Scientist: The target is 2-amino-4-hydroxy-6-hydroxymethyldihydropteridine pyrophosphokinase from an unclassified member of candidate division Zixibacteria: MTPPGEASVAYIGLGSNLGDRKQNLKEAIKEIESSEATNLVSVSCLYLTEPVEVEEPQNDFLNAVIKIETTLKPEPLLHFLKEIEKRFGRGVDSHLKPRNLDLDILLYDDLILQTESLTIPHPRLSCREFVLAPLLELQPELQNPVDGKSLNSYYEKLKGQEKASLFEDENWWRG

The starting design is a 65-residue minibinder: RTFIEIAKEYLDYLKEHGLDDFYAELEELYDKLIEAIDGDPEEFEEAYIELLSKINEIREFLENQ

This is the structural model for those sequences.
């Protein structure tokens, strides 16, 4: 049992560009919510993001962010999320195919951490509109642990420069 | 305490203890991050990662003293 009397706050980025994208994200949220170690606090709107055109045709991404409370430390939390990805990322030939679901730890309290498998804050936190827009919906006053500046200031620099748009409001995941 | 403040504490420590090579390396990366704060967000993220990696290298060195 984790000693402290309160859980840590984490923000999880969710993305899918294969299969039934919205359903993949809905099921991932339900899996996270079902764990006794986590409490789902809030879910952002759903965003549509164009992939970088390079090779074969790909669907646009659907992205969202959730806020959770968790008693899991960062590495156990990562492991938990990776187990969920495996259940949703498997196709007919799952070890050679792109995953249907990406789950990323964006922030974990104000922690600064780098291990072989994990970097917190996430390396793309302040440079992607599809991360910042949903994140700031959940917590508009959030500061970047790196420099103490409002993440909204980073979002303002990116707003309108990327191909990310609101796809559905915050009720998309219910039902 | 922000990561930038943590990095400044490392710089102060390195200078005080005469670890001049580490100090010079860390200062260069620190200045790069500071210059990127109000600039391109991707350059900011790259600078952050470089500085964090160097701090981890220094920390491991100090822990093995």
């Amino acid at each position: 049992m984790t000693p402290p009397g309160e859980a840590s706050v984490a923000y999880i980025g969710l993305g899918s560009n294969l299969g039934d994208r919205k359903q993949n994200l809905k099921e991932a949220i339900k899996e996270i919510e079902s764990s006794e170690a986590t409490n789902l606090v809030s879910v952002s709107c759903l965003y549509l993001t164009e992939p970088v055109e390079v090779e074969e045709p790909q669907n646009d991404f659907l992205n969202a962010v959730i806020k959770i409370e968790t008693t899991l430390k960062p590495e156990p939390l990562l492991h938990f999320l990776k187990e969920i990805e495996k259940r949703f990322g498997r196709g007919v030939d799952s070890h050679l195919k792109p995953r249907n679901l990406d789950l990323d730890i964006l922030l974990y309290d104000d922690l600064i951490l780098q291990t072989e498998s994990l970097t917190i804050p996430h390396p793309r936190l302040s440079c992607r509109e599809f991360v910042l827009a949903p994140l700031l919906e959940l917590q508009p006053e959030l500061q970047n642990p790196v420099d103490g500046k409002s993440l909204n200031s980073y979002y303002e620099k990116l707003k309108g420069q990327e191909k990310a748009s609101l796809f559905e409001d915050e009720n998309w995941w219910r039902g | 305490r922000t990561f930038i403040e943590i990095a400044k504490e490392y710089l102060d420590y390195l200078k005080e203890h005469g670890l001049d090579d580490f100090y010079a390396e860390l200062e260069e990366l620190y200045d790069k991050l500071i210059e990127a704060i109000d600039g391109d967000p991707e350059e900011f993220e790259e600078a952050y990662i470089e500085l964090l990696s160097k701090i981890n290298e220094i920390r491991e060195f100090l822990e093995n003293q």

Where does it sit?

Colleague: Mostly against target loops spanning Pro121 to Arg128 and Pro145 to Lys149, flanked by Ile112, Gln114 and a helix carrying Tyr154. The binder uses its N-terminus and third helix, plus the end of its second. Residues numbered above 100 are always the target's. All structures and outcomes here are computed, with a prediction of the interface standing in for an assay. Each trial is compared with the template, the best design so far.

Scientist: What does isoleucine 49 to valine do in the binder's third helix?

Colleague: It is predicted to improve binding, and becomes the template. Ile49 rests against Pro123, whereas the shorter valine only grazes Pro123 and Gln114. The binder's Glu45 also packs less against Ser126. Those contacts don't explain the gain.

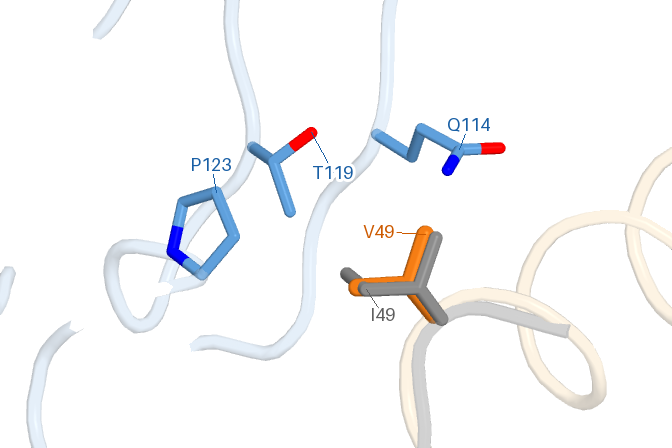
Isoleucine 49 to valine near Gln114 and Pro123, with the old side chain gray, the new one orange and target residues blue. The close-ups each come from a single predicted structure, whose polar contacts are dashed; the discussion ignores those that don't recur across predictions.

Scientist: And glutamate 45 to lysine, one turn earlier?

Colleague: Predicted affinity falls sharply. Glu45 lies against Pro123 and Cys127 and hydrogen-bonds to Ser126, including its backbone. With lysine, the binder has no reliable placement. A positive amine probably cannot replace a carboxylate that accepts hydrogen bonds from this loop.

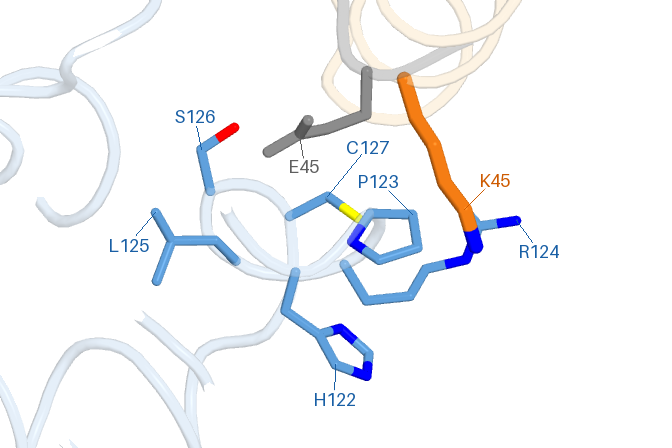
Glutamate 45 to lysine, overlaid on the template's pose beside Pro123, Ser126 and Cys127.

Scientist: What about phenylalanine 44 to alanine with glutamate 50 to alanine?

Colleague: That is expected to be a much weaker binder. Phe44 covers Val146, Asp147 and Tyr154, contacts that alanine gives up, while position 50 has no consistent partner either way. Glu45 trades its Ser126 hydrogen bonds for a salt bridge with Arg124. Either loss could matter, and neither edit is isolated.

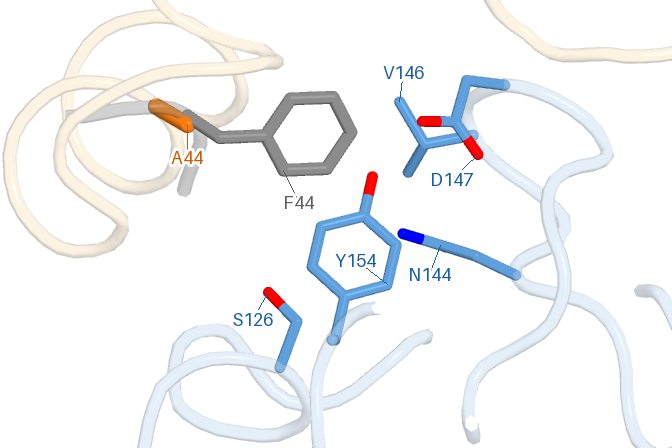
Phenylalanine 44 to alanine near Val146, Asp147 and Tyr154.

Scientist: Suppose we take threonine 2 to isoleucine and leucine 52 to isoleucine.

Colleague: The pair is expected to hurt badly, and the binder's position becomes uncertain. In the template, Thr2 touches Asp147 from the N-terminal loop, and Leu52 meets Ile112 and Gln114 from the third helix. Isoleucine branches closer to the backbone than leucine and may fit poorly there, but either edit could be responsible.

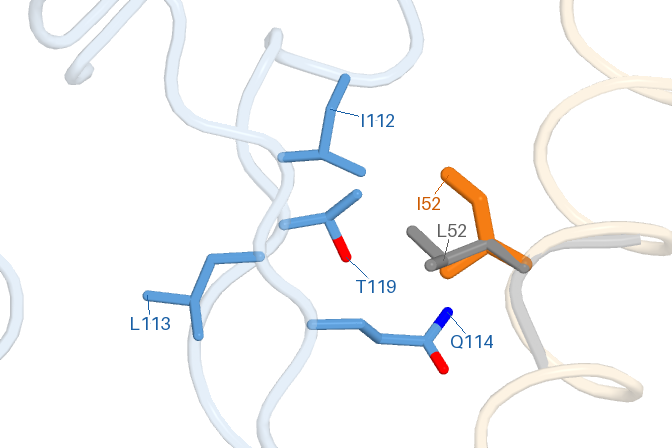
Leucine 52 to isoleucine, overlaid on the template's pose near Ile112 and Gln114.

Scientist: And threonine 2 to serine with leucine 52 to valine?

Colleague: Predicted affinity falls steeply, again without a dependable pose. Serine keeps the hydroxyl beside Asp147 but drops a methyl, and valine may be too short to reach Ile112. Their effects can't be separated.

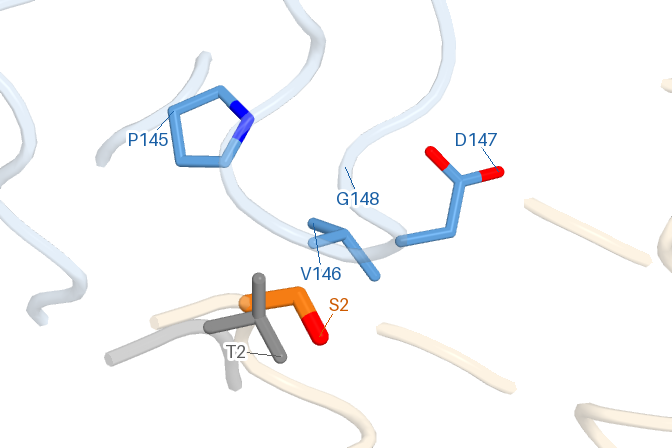
Threonine 2 to serine near Val146 and Asp147.

Scientist: What happens with phenylalanine 3 to tryptophan, in the first helix?

Colleague: It is predicted to impair binding severely. Phe3 nestles against Ile112 and Val146 while its backbone hydrogen-bonds to those of Pro145 and Val146. No convincing complex emerges with tryptophan, perhaps because the larger ring cannot fit while those backbones stay paired.

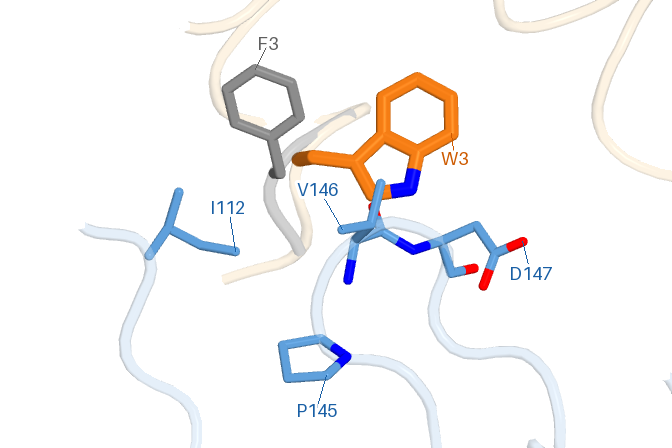
Phenylalanine 3 to tryptophan, overlaid on the template's pose near Ile112, Pro145 and Val146.

Scientist: How does threonine 2 to isoleucine fare alone?

Colleague: It is expected to hurt. Isoleucine keeps the Asp147 contact and adds Gly148, but a small polar group may suit this acidic spot better. The loss is milder than when Leu52 also becomes isoleucine, suggesting that edit does harm of its own.

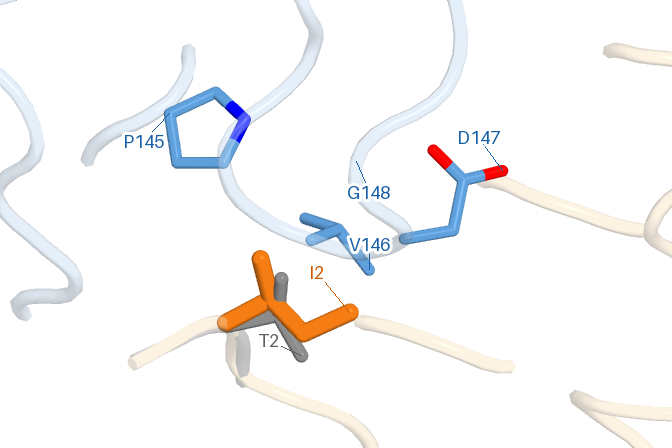
Threonine 2 to isoleucine beside Asp147 and Gly148.

Scientist: What about glutamate 42 to lysine, early in the third helix?

Colleague: Predicted affinity falls. Glu42 forms a salt bridge with Arg128, and lysine pairs with the target's Glu53 instead. With Arg124 also nearby, a positive charge is probably less welcome despite its new partner.

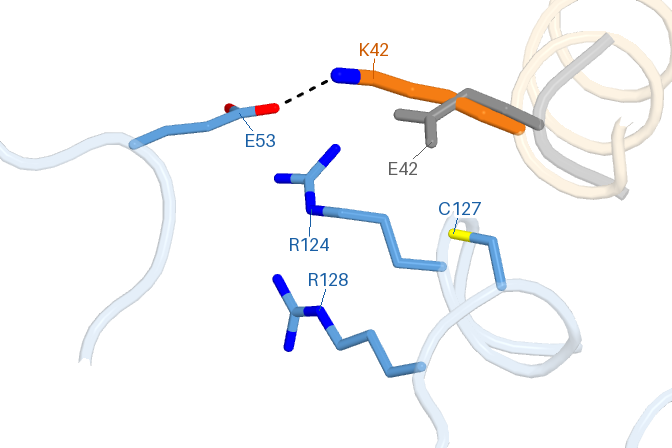
Glutamate 42 to lysine among the target's Glu53, Arg124 and Arg128.

Scientist: And aspartate 38 to glutamate together with proline 41 to alanine?

Colleague: This is expected to be a weaker binder. Asp38, in the loop before the third helix, only brushes Lys149 and Lys157, and glutamate gains a salt bridge to Lys149. However, Pro41 touches Cys127, Lys157 and Leu158, and alanine keeps only Cys127. The lost packing may outweigh the bridge, though the pair can't establish that.

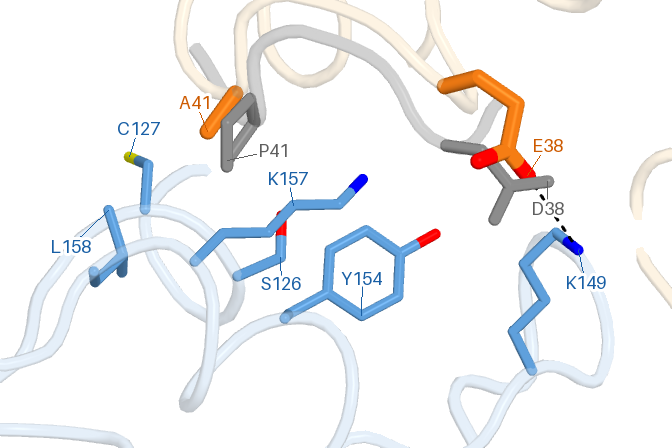
Proline 41 to alanine and aspartate 38 to glutamate near Cys127, Lys149, Lys157 and Leu158.

Scientist: What does tyrosine 48 to methionine do, midway along the third helix?

Colleague: It is predicted to impair binding greatly. Tyr48 leans on Val146 and hydrogen-bonds to the backbone of Ile120. Methionine merely skims Ile112, Gln114 and Ile120, and distant contacts go too, including Glu42's salt bridge. The rigid ring and its hydroxyl probably help seat the whole helix.

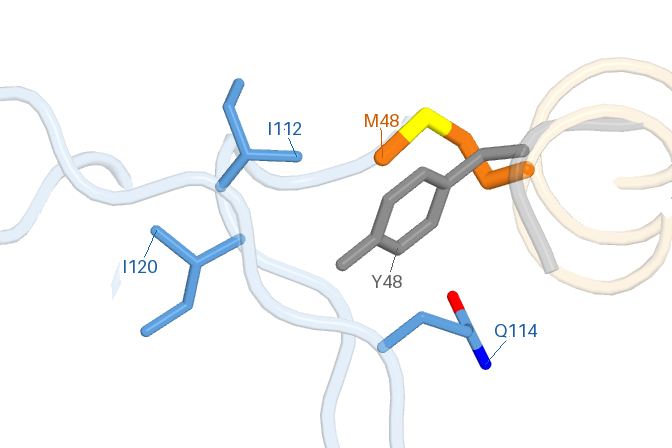
Tyrosine 48 to methionine near Ile112, Gln114 and Ile120, with the old binder overlaid on the new pose.

Scientist: How about leucine 52 to phenylalanine?

Colleague: Predicted affinity falls a long way. The ring adds Leu113 to leucine's contacts with Ile112 and Gln114, but the binder shifts. Despite some new packing, Ile37 leaves Lys149, Glu42 leaves Arg128 and Phe44 leaves Asp147. The extra bulk seems to be accommodated at the expense of the wider interface.

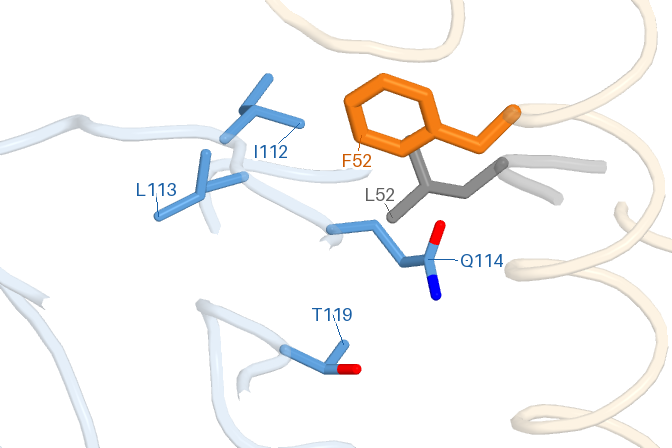
Leucine 52 to phenylalanine against Ile112, Leu113 and Gln114.

Scientist: And phenylalanine 44 to asparagine with tyrosine 48 to leucine?

Colleague: Together they are expected to hurt a great deal, leaving no trustworthy pose. Both rings beside Val146 disappear, as does the hydroxyl that can bond to Ile120. The methionine result makes position 48 a plausible cause, but asparagine may contribute.

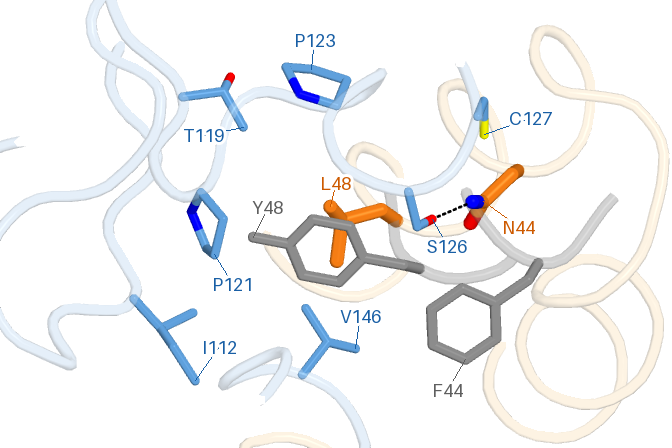
Phenylalanine 44 to asparagine and tyrosine 48 to leucine near Pro121, Pro123 and Val146.

Scientist: What about aspartate 38 to glutamine?

Colleague: That is predicted to impair binding. Aspartate lightly touches Lys149 and Lys157, and glutamine only the latter. A negative charge may attract these lysines even without close contact.

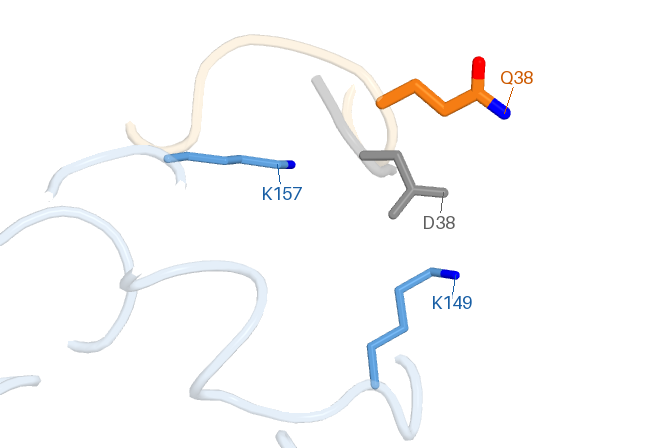
Aspartate 38 to glutamine near Lys149 and Lys157.

Scientist: And glutamate 45 to glutamine?

Colleague: It is expected to be a far weaker binder. Glutamine retains Pro123 and hydrogen bonding to Ser126, but loses the bond to that residue's backbone and the Cys127 contact. Since the two side chains are nearly the same size, the loop appears to prefer a carboxylate.

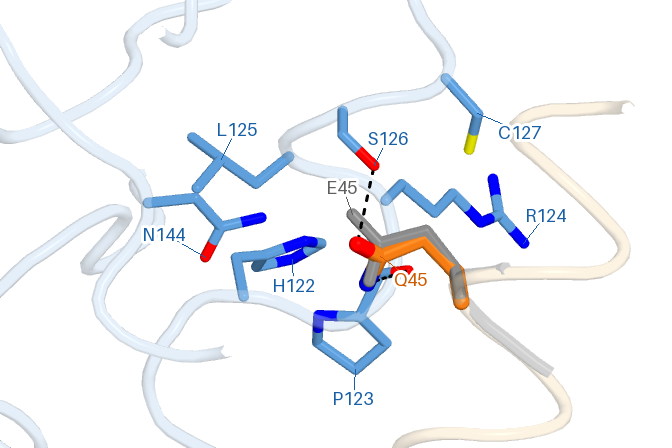
Glutamate 45 to glutamine beside Pro123, Ser126 and Cys127.

Scientist: What comes of aspartate 38 to tyrosine?

Colleague: Predicted affinity falls. Tyrosine makes the same glancing contacts with Lys149 and Lys157, and Tyr48 picks up Ile112. The contacts don't account for the drop, though losing the charge fits both this and the glutamine result.

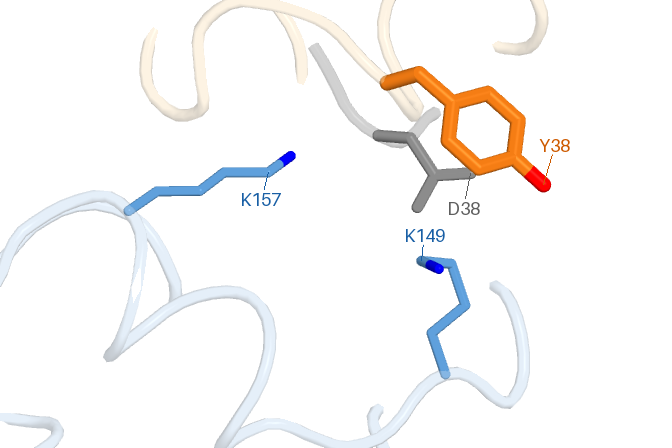
Aspartate 38 to tyrosine near Lys149 and Lys157.

Scientist: Suppose we combine phenylalanine 44 to alanine with glutamate 45 to aspartate.

Colleague: The combination is expected to help, and both edits enter the template. Ala44 gives up the ring's packing and just grazes Tyr154. Asp45 contacts the loop at Pro123, Arg124, Ser126 and Cys127, keeping the Ser126 hydrogen bonds and adding one to Cys127's backbone. Ile37 gains Asp147 and Tyr48 gains Ile112, while Glu42 loses Arg128.

Two shorter side chains may let the helix settle closer. Ala44 also appears in the unfavorable pair with Ala50, so its effect may depend on its neighbors, and neither edit earns the credit alone.

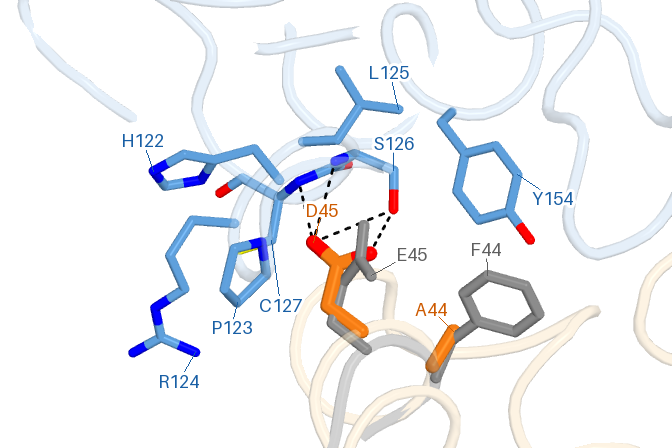
Glutamate 45 to aspartate and phenylalanine 44 to alanine near Pro123, Ser126, Cys127 and Tyr154.

Scientist: And phenylalanine 3 to tyrosine with asparagine 56 to glutamate?

Colleague: They are predicted to impair binding heavily, and the binder finds no assured position. Tyrosine brings a hydroxyl to the greasy Ile112 and Val146 patch, while glutamate could disturb the hydrogen bond from Asn56, late in the third helix, to Gln114. Either might be the cause.

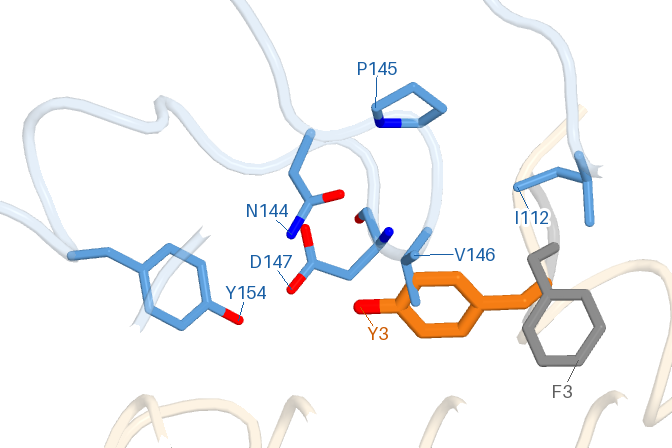
Phenylalanine 3 to tyrosine, overlaid on the template's pose near Ile112, Pro145 and Val146.

Scientist: Which design comes out best overall?

Colleague: The one carrying Ala44, Asp45 and Val49: RTFIEIAKEYLDYLKEHGLDDFYAELEELYDKLIEAIDGDPEEADEAYVELLSKINEIREFLENQ

It is expected to be a much stronger binder than the start, and its interface is modelled with confidence. In that model, Asp38 forms a salt bridge with Lys149, and Glu42 forms one with Arg124.

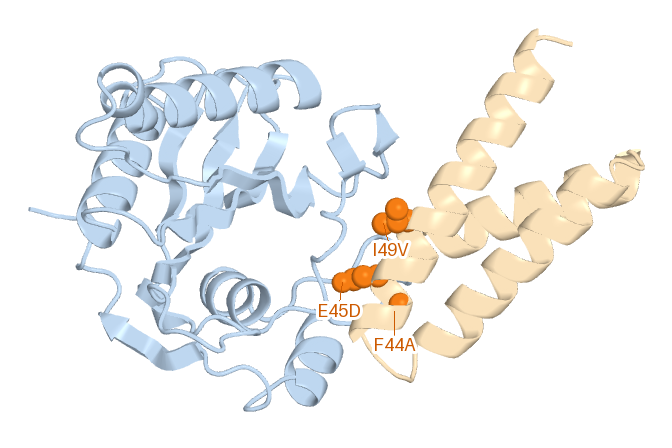
The final complex, with the target pale blue, the binder pale orange and side chains that differ from the start as orange spheres.

Scientist: So what does this target want from a binder?

Colleague: The predictions favor a carboxylate at binder position 45 facing Ser126 and Cys127, best as aspartate alongside Ala44. They favor Phe3, Tyr48 and Leu52 around Ile112 and Val146, with Tyr48 bonding to Ile120 and the backbone of Phe3 and Ile4 pairing with the Val146 loop. Acidic residues at 38 and 42 suit the target's lysines and arginines, threonine suits position 2, and valine is preferred to isoleucine at 49. Pro41's packing and the bonds from Ser53 and Asn56 to Gln114 persist, though none is tested alone.

The predictions argue against larger rings at 3 or 52, removing the tyrosine at 48, and giving up the negative charge at 38, 42 or 45.